How does a nanobody grip a surface where aromatic and aliphatic side chains lie among charged groups and exposed backbone? That was the problem at this site on phosphoribosylpyrophosphate synthetase from Psychroflexus (the sequence may be just one domain). All structures and changes in binding here were computed, not measured.

Target: MDTQTLSQKIEELKQKGYLVNYSVKDNRIVNQDEKIELKIDDLIIDDFFRFEGMSNPSDTSILYAINTENGKKGTLVEGYGVNSSISKALAEKIK

Starting nanobody: DVQLVESGGGLVQAGGSLRLSCAASGFSDRWRYMYWGRQAPGKGREWVSGIDTEDGDTAYASSVKGRFTISRDNAKNTLYLQMNNLKPEDTALYYCVKSPFFSEDDLDPDDPYSYWGQGTQVTVSS

Computed backbone of the complex, before any changes:
Amino acid sequence: MDTQTLSQKIEELKQKGYLVNYSVKDNRIVNQDEKIELKIDDLIIDDFFRFEGMSNPSDTSILYAINTENGKKGTLVEGYGVNSSISKALAEKIK
Amino acid sequence: DVQLVESGGGLVQAGGSLRLSCAASGFSDRWRYMYWGRQAPGKGREWVSGIDTEDGDTAYASSVKGRFTISRDNAKNTLYLQMNNLKPEDTALYYCVKSPFFSEDDLDPDDPYSYWGQGTQVTVSS
Repeated sequence: MDTQTLSQKIEELKQKGYLVNYSVKDNRIVNQDEKIELKIDDLIIDDFFRFEGMSNPSDTSILYAINTENGKKGTLVEGYGVNSSISKALAEKIK
Repeated sequence: DVQLVESGGGLVQAGGSLRLSCAASGFSDRWRYMYWGRQAPGKGREWVSGIDTEDGDTAYASSVKGRFTISRDNAKNTLYLQMNNLKPEDTALYYCVKSPFFSEDDLDPDDPYSYWGQGTQVTVSS
């Protein structure tokens, strides 16, 4: 398969300086140890990508390349079309 | 701010033609794809036709292939749908969609990554 996978794109972004692994936990955007929390108003979305699951369309993911004012660039993966306040805010931010 | 504005709808007799327009503004080049959808009264949304604005590739639903032609004026950032040989079953609210992701047969109104126009009514009388 010659299309990029989610993991390959994450590795590519890491080589471009997107080193922090952000996630959504308890309706907050946090890094892996939860010592850093991002507010929607403080982040910039540099790019985003959709990756479909191989056998199940409900496994579709969206990957965000996130920048911040203090330069702690990173990635955030979510389920595509997830109906949460964070997901809606991210989708509005890319429009 | 982004904007999609459809126009060109109206009342037309079966066998007639209409040309729909969709003016897009405020979108970055990341919103690469445009397509037309329609919704008849009491029915779900139906994907009609799409275009990749980067390479010009087009696609059509089988129900309209050979009768409808999608095209784009890059200079005016305007999408067109030329509808020929119209039938009563083509009666619907027609709306344009702009998306960073291509979608075929997937008219999910809850898709948070697509922008939807307000639509223009096409009514085909027998």

Numbering is sequential along each chain, with no antibody scheme. Each mutant was built on the best nanobody so far, the baseline, and compared with it.

The first mutation was P to F at position 112 in CDR3, where the proline's contacts were unknown because the starting design had no reliable pose. Predicted affinity was far higher, and this became the baseline. F112 lay against target G81, V82, S87, K88 and A91, with a backbone hydrogen bond to K95. The ring probably supplied an anchor where loop meets helix.

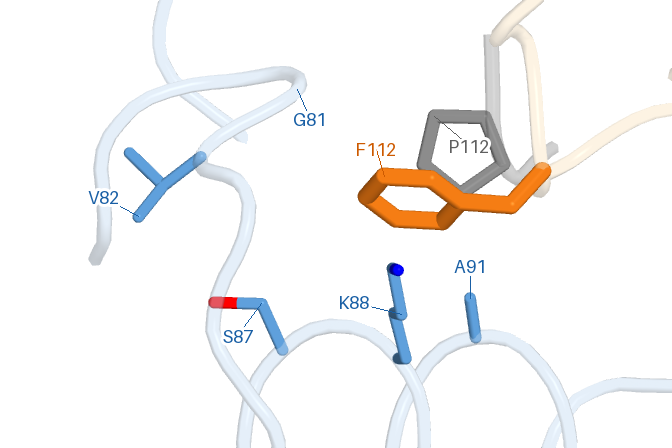
P to F at position 112 beside target G81, V82, S87, K88 and A91, with the old side chain gray, the new orange and the target blue. Throughout, dashed lines are the polar contacts of just the one model drawn; the text follows the consensus of the predictions, so the two can differ.

Next, F to Q at position 101 and F to T at position 112 replaced that ring and another in CDR3, which touched target F48, F49, R50, I62 and Y80. The modelled complex appeared far less stable and had no dependable pose. Lost nonpolar contact was the likely cause, though neither mutation could be singled out.

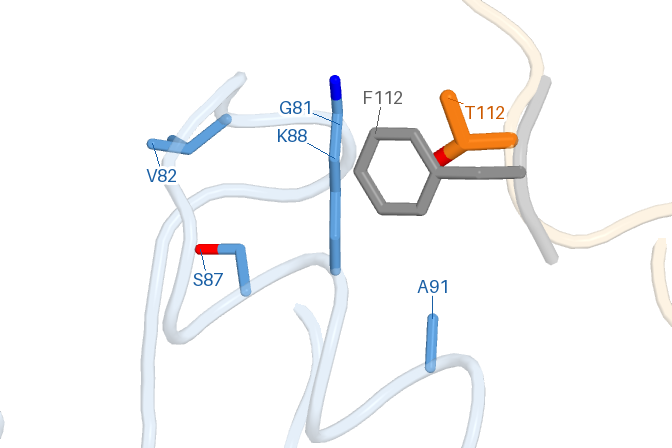
F to T at position 112, laid onto the baseline pose, near target G81, V82 and A91.

Y to R at position 113 changed a CDR3 residue that touched target I62, Y80, G81 and A91 and hydrogen-bonded to the G81 backbone. It greatly loosened predicted binding. No clear placement remained, perhaps because a charge suited this largely nonpolar patch poorly.

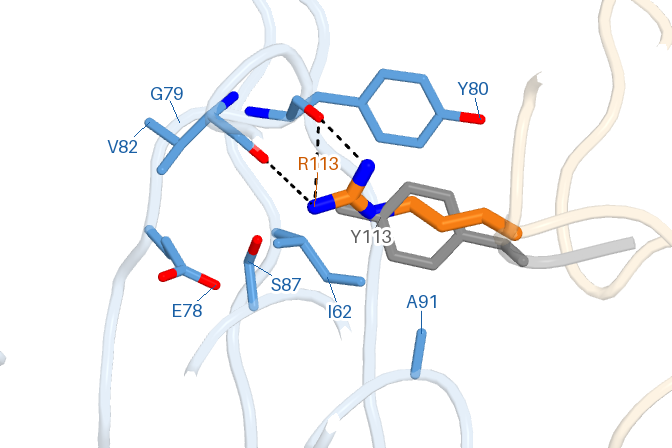
Y to R at position 113, near target I62, Y80 and A91.

F to Y at position 101 added a hydroxyl to the ring lying among target F48, F49, R50, I62 and Y80. The computed verdict was strongly destabilizing, with no convincing pose. The hydroxyl may have lacked room or a hydrogen-bond partner.

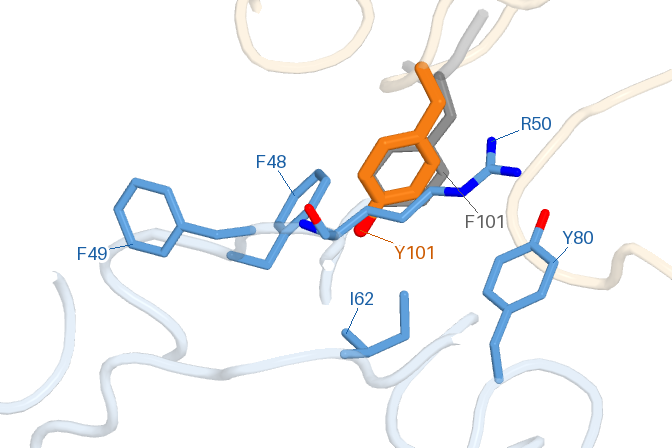
F to Y at position 101, near target F48, R50, I62 and Y80.

R to N at position 30 shortened a CDR1 residue that formed a salt bridge with target D47 and leaned on F48. Engagement was predicted to be severely impaired. The binder no longer docked reliably, plausibly because asparagine lacked arginine's reach and charge.

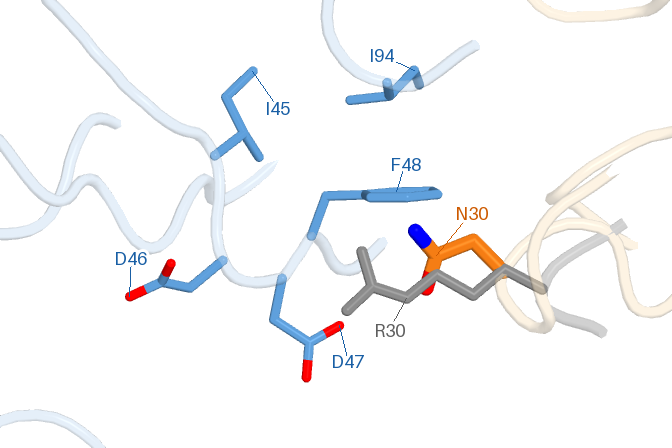
R to N at position 30, near target I45, D47 and F48.

R to H at position 30 put a ring at the same contact with target D47 and F48. This mutant fell far below the baseline in predicted binding, again without a settled pose. Histidine, shorter and mostly neutral, seemingly shared asparagine's limitations.

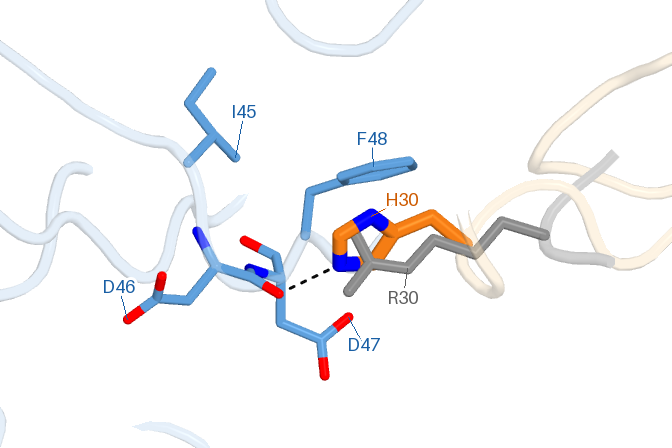
R to H at position 30, near target D47 and F48.

W to M at position 31 replaced a CDR1 indole resting on target I94 and K95. Computed affinity rose, and the mutation was kept. M31 touched only K95, while binder S28 gained hydrogen bonds to the target backbone at I94 and K95, and binder R30 gained one at I45. Binder Y115 lost its K95 contact. The slimmer, flexible side chain may have let CDR1 settle against the target's main chain.

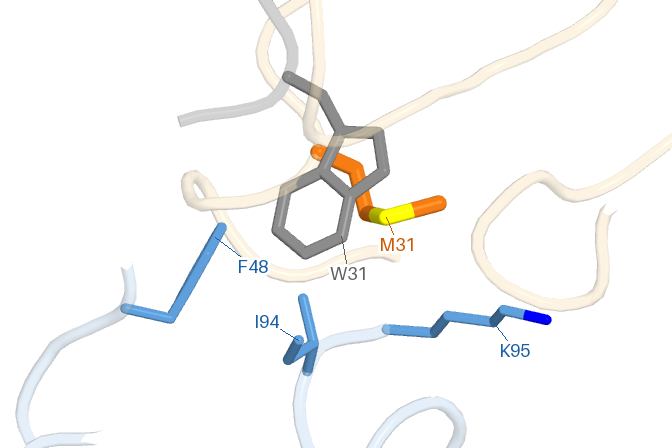
W to M at position 31, near target F48, I94 and K95.

S to Y at position 28 came with F to T at position 112, altering that newly bonded serine and the ring against target G81, V82, S87, K88 and A91. The predicted complex was much less stable and its geometry uncertain. Crowding in CDR1, loss of the anchor, or both could have been responsible.

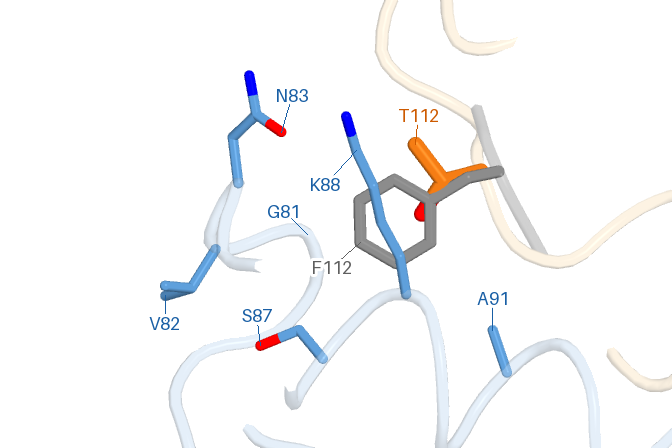
F to T at position 112, laid onto the baseline pose, near target V82, S87 and K88.

P to A at position 100 trimmed a CDR3 residue touching target F48 and I94. It sharply loosened modelled binding. Alanine kept only F48. Despite some gains elsewhere, binder R30 and Y113 lost hydrogen bonds to the target backbone, and binder F112 left target A91. Proline probably both filled space and held the loop's shape.

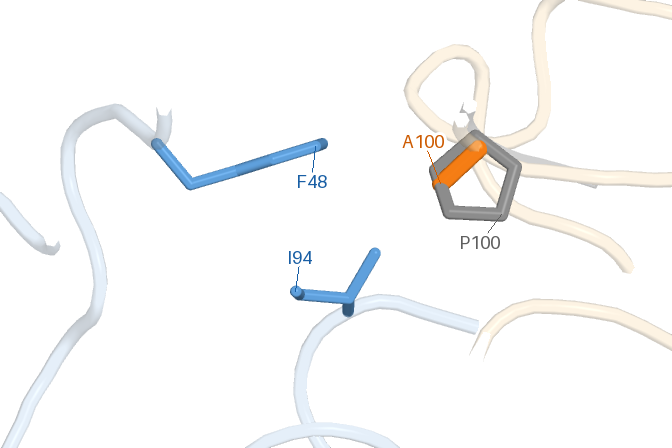
P to A at position 100, near target F48 and I94.

P to K at position 100 and F to L at position 101 changed neighbours that together covered target F48, R50, I62, Y80 and I94. The pair was computed to be heavily destabilizing, leaving no trustworthy pose. A flexible charge and a smaller hydrophobe presumably fitted this surface poorly, but their effects were not separated.

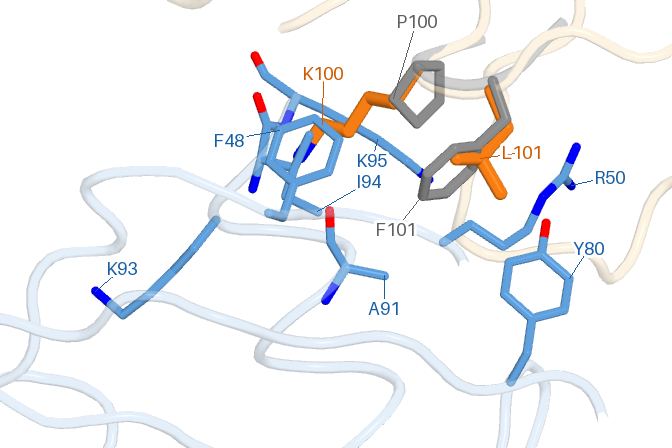
P to K at position 100 and F to L at position 101, laid onto the baseline pose, near target F48, Y80 and I94.

Y to F at position 113 was paired with S to W at position 114. The tyrosine had hydrogen-bonded to target G81, and the serine's backbone to target K95. Predicted engagement was impaired. F113 kept target I62, Y80 and A91 but lost G81, and W114 only grazed Y80. Binder V2 and D111 gained contacts with target K95 and Y80 respectively, while binder F112 lost its bond to K95. Either the missing hydroxyl or the bulky indole might have been the cost.

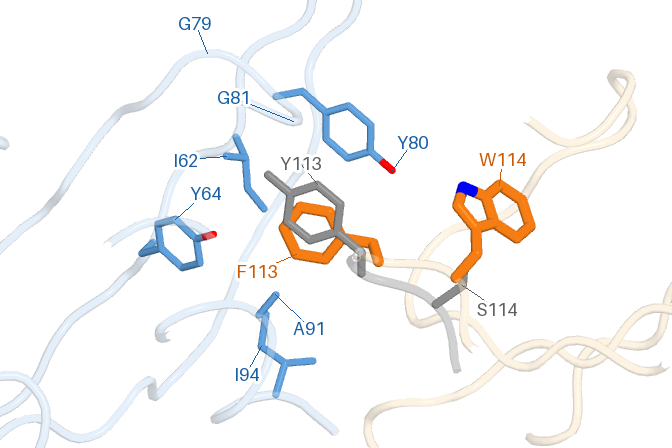
Y to F at position 113 and S to W at position 114, near target I62, Y64, Y80 and G81.

F to R at position 102 and S to F at position 114 changed CDR3 residues whose backbones bonded to target R50 and K95 respectively. This mutant was predicted to outbind the baseline, and both mutations were carried forward. R102 kept the R50 bond, and F114 merely brushed target Y80. Binder V2 again reached K95 and binder D111 bonded to Y80, while the bonds from positions 112 and 114 to K95, and from 113 to G81, disappeared. The previous mutant had shifted similarly, so the contacts did not explain the gain.

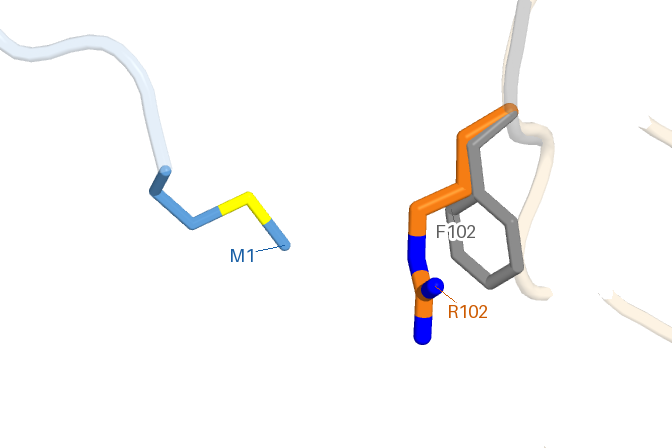
F to R at position 102, with target M1.

D to S at position 111 altered the CDR3 residue now touching and hydrogen-bonding to target Y80. Expected affinity was far lower. Serine kept both interactions, but binder F112 lost target G81, V82 and A91 and picked up N83. Aspartate may therefore have helped position the neighbouring ring.

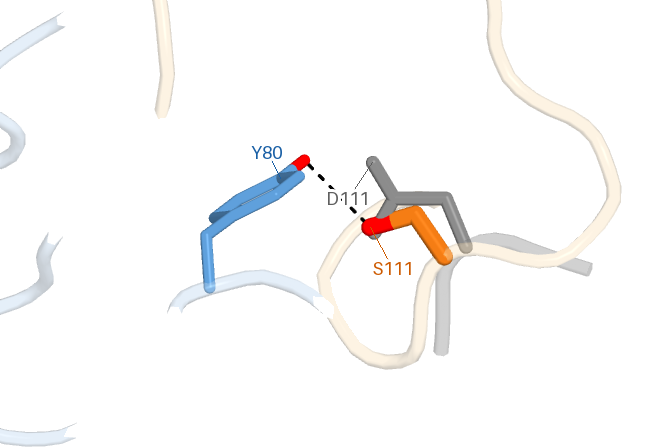
D to S at position 111, beside target Y80.

D to G at position 55 changed a CDR2 residue with no steady target contact. The modelled complex appeared about as stable as the baseline, which was retained. Glycine made no lasting contact either, consistent with a position outside the interface.

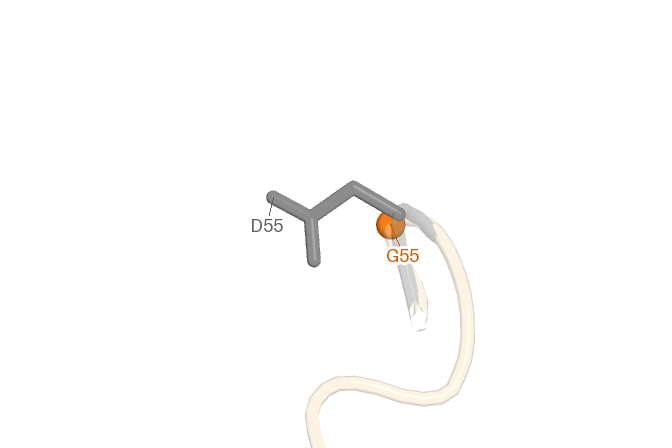
D to G at position 55, with no target residue close enough to draw.

D to S at position 57, another CDR2 residue without a regular partner, accompanied Y to R at position 113, where tyrosine touched target I62, Y80 and A91 and now bonded to Y64. Together they greatly weakened predicted binding, and no clear pose survived. The earlier single mutant made the arginine the likelier cause.

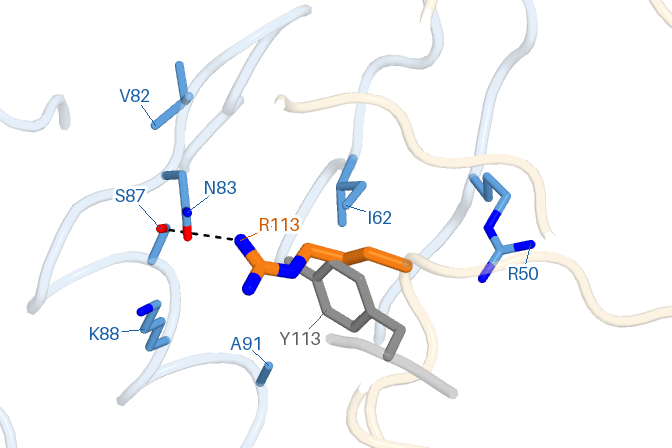
Y to R at position 113, near target R50, I62 and A91.

R to K at position 32 swapped a CDR1 residue that had no persistent target contact. The computed verdict was roughly neutral, and the baseline stood. Lysine kept the charge and likewise found no steady partner, so probably little changed.

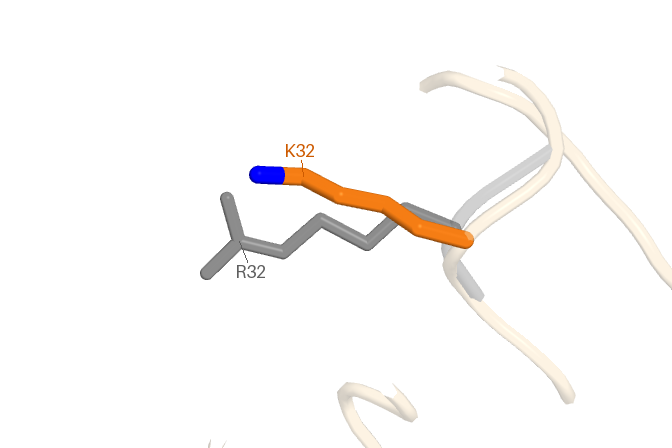
R to K at position 32, with no target residue close enough to draw.

R to L at position 30 replaced an arginine that by now touched target F48 and I94 and hydrogen-bonded to the backbone of I45, K93 and I94. Engagement was expected to suffer badly. Leucine preserved both packing contacts but none of the bonds, suggesting that arginine's hydrogen-bond donors mattered.

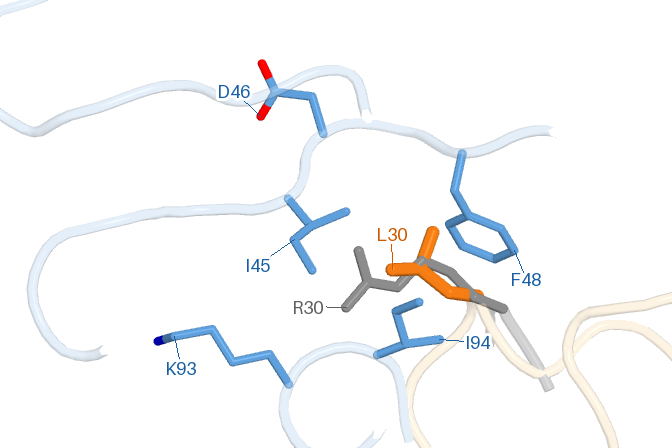
R to L at position 30, near target I45, F48, K93 and I94.

F to L at position 27, a CDR1 residue skimming target K95, was combined with R to N at position 30, the same backbone-binding arginine. This mutant underperformed the baseline in predicted binding. L27 still skimmed K95, while N30 kept target F48 and just the I94 bond. Binder S28 gained a bond to K95, and target I94 exchanged its contact with binder P100 for Y113. Shorter reach at position 30 was a plausible cause, though the mutations were not separated here.

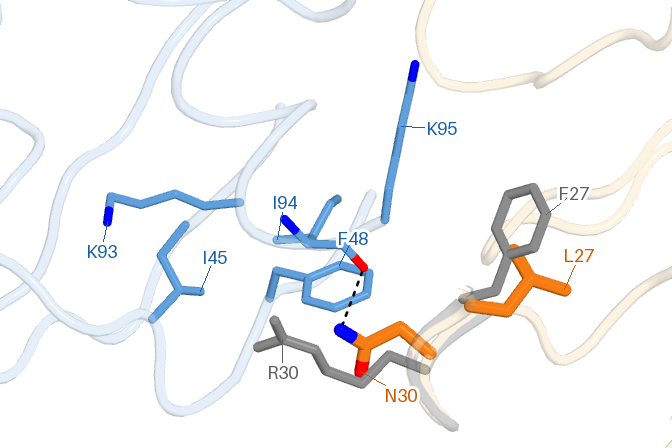
F to L at position 27 and R to N at position 30, near target F48, I94 and K95.

The best design thus carried W to M at position 31, F to R at position 102, P to F at position 112 and S to F at position 114. It was predicted to bind far better than the start, with moderate confidence in the interface.

Final nanobody: DVQLVESGGGLVQAGGSLRLSCAASGFSDRMRYMYWGRQAPGKGREWVSGIDTEDGDTAYASSVKGRFTISRDNAKNTLYLQMNNLKPEDTALYYCVKSPFRSEDDLDPDDFYFYWGQGTQVTVSS

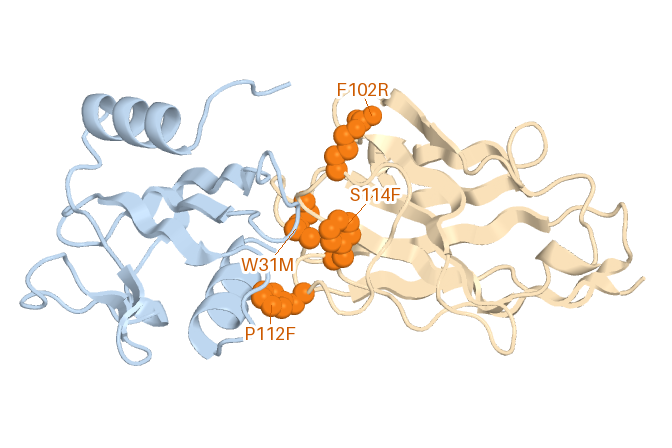
The final complex, with the target pale blue, the binder pale orange and side chains that differ from the start as orange spheres.

Overall, the predictions favored an aromatic CDR3, with F101 against target F48, R50, I62 and Y80, F112 at the loop and helix around target V82 and A91, and Y113 on target I62 and Y80 with a bond to Y64. Binder P100 and D111 seemed to support those rings. In CDR1 they favored long, hydrogen-bonding R30 and small S28 facing the target backbone, and methionine over tryptophan at position 31. Binder R102 and F114 were favored as a pair, while positions 55 and 32 tolerated the changes tried. The things to avoid were added polarity at 101, arginine at 113, removal of the ring at 112, trimming at 100 or 111, and shorter substitutes for R30.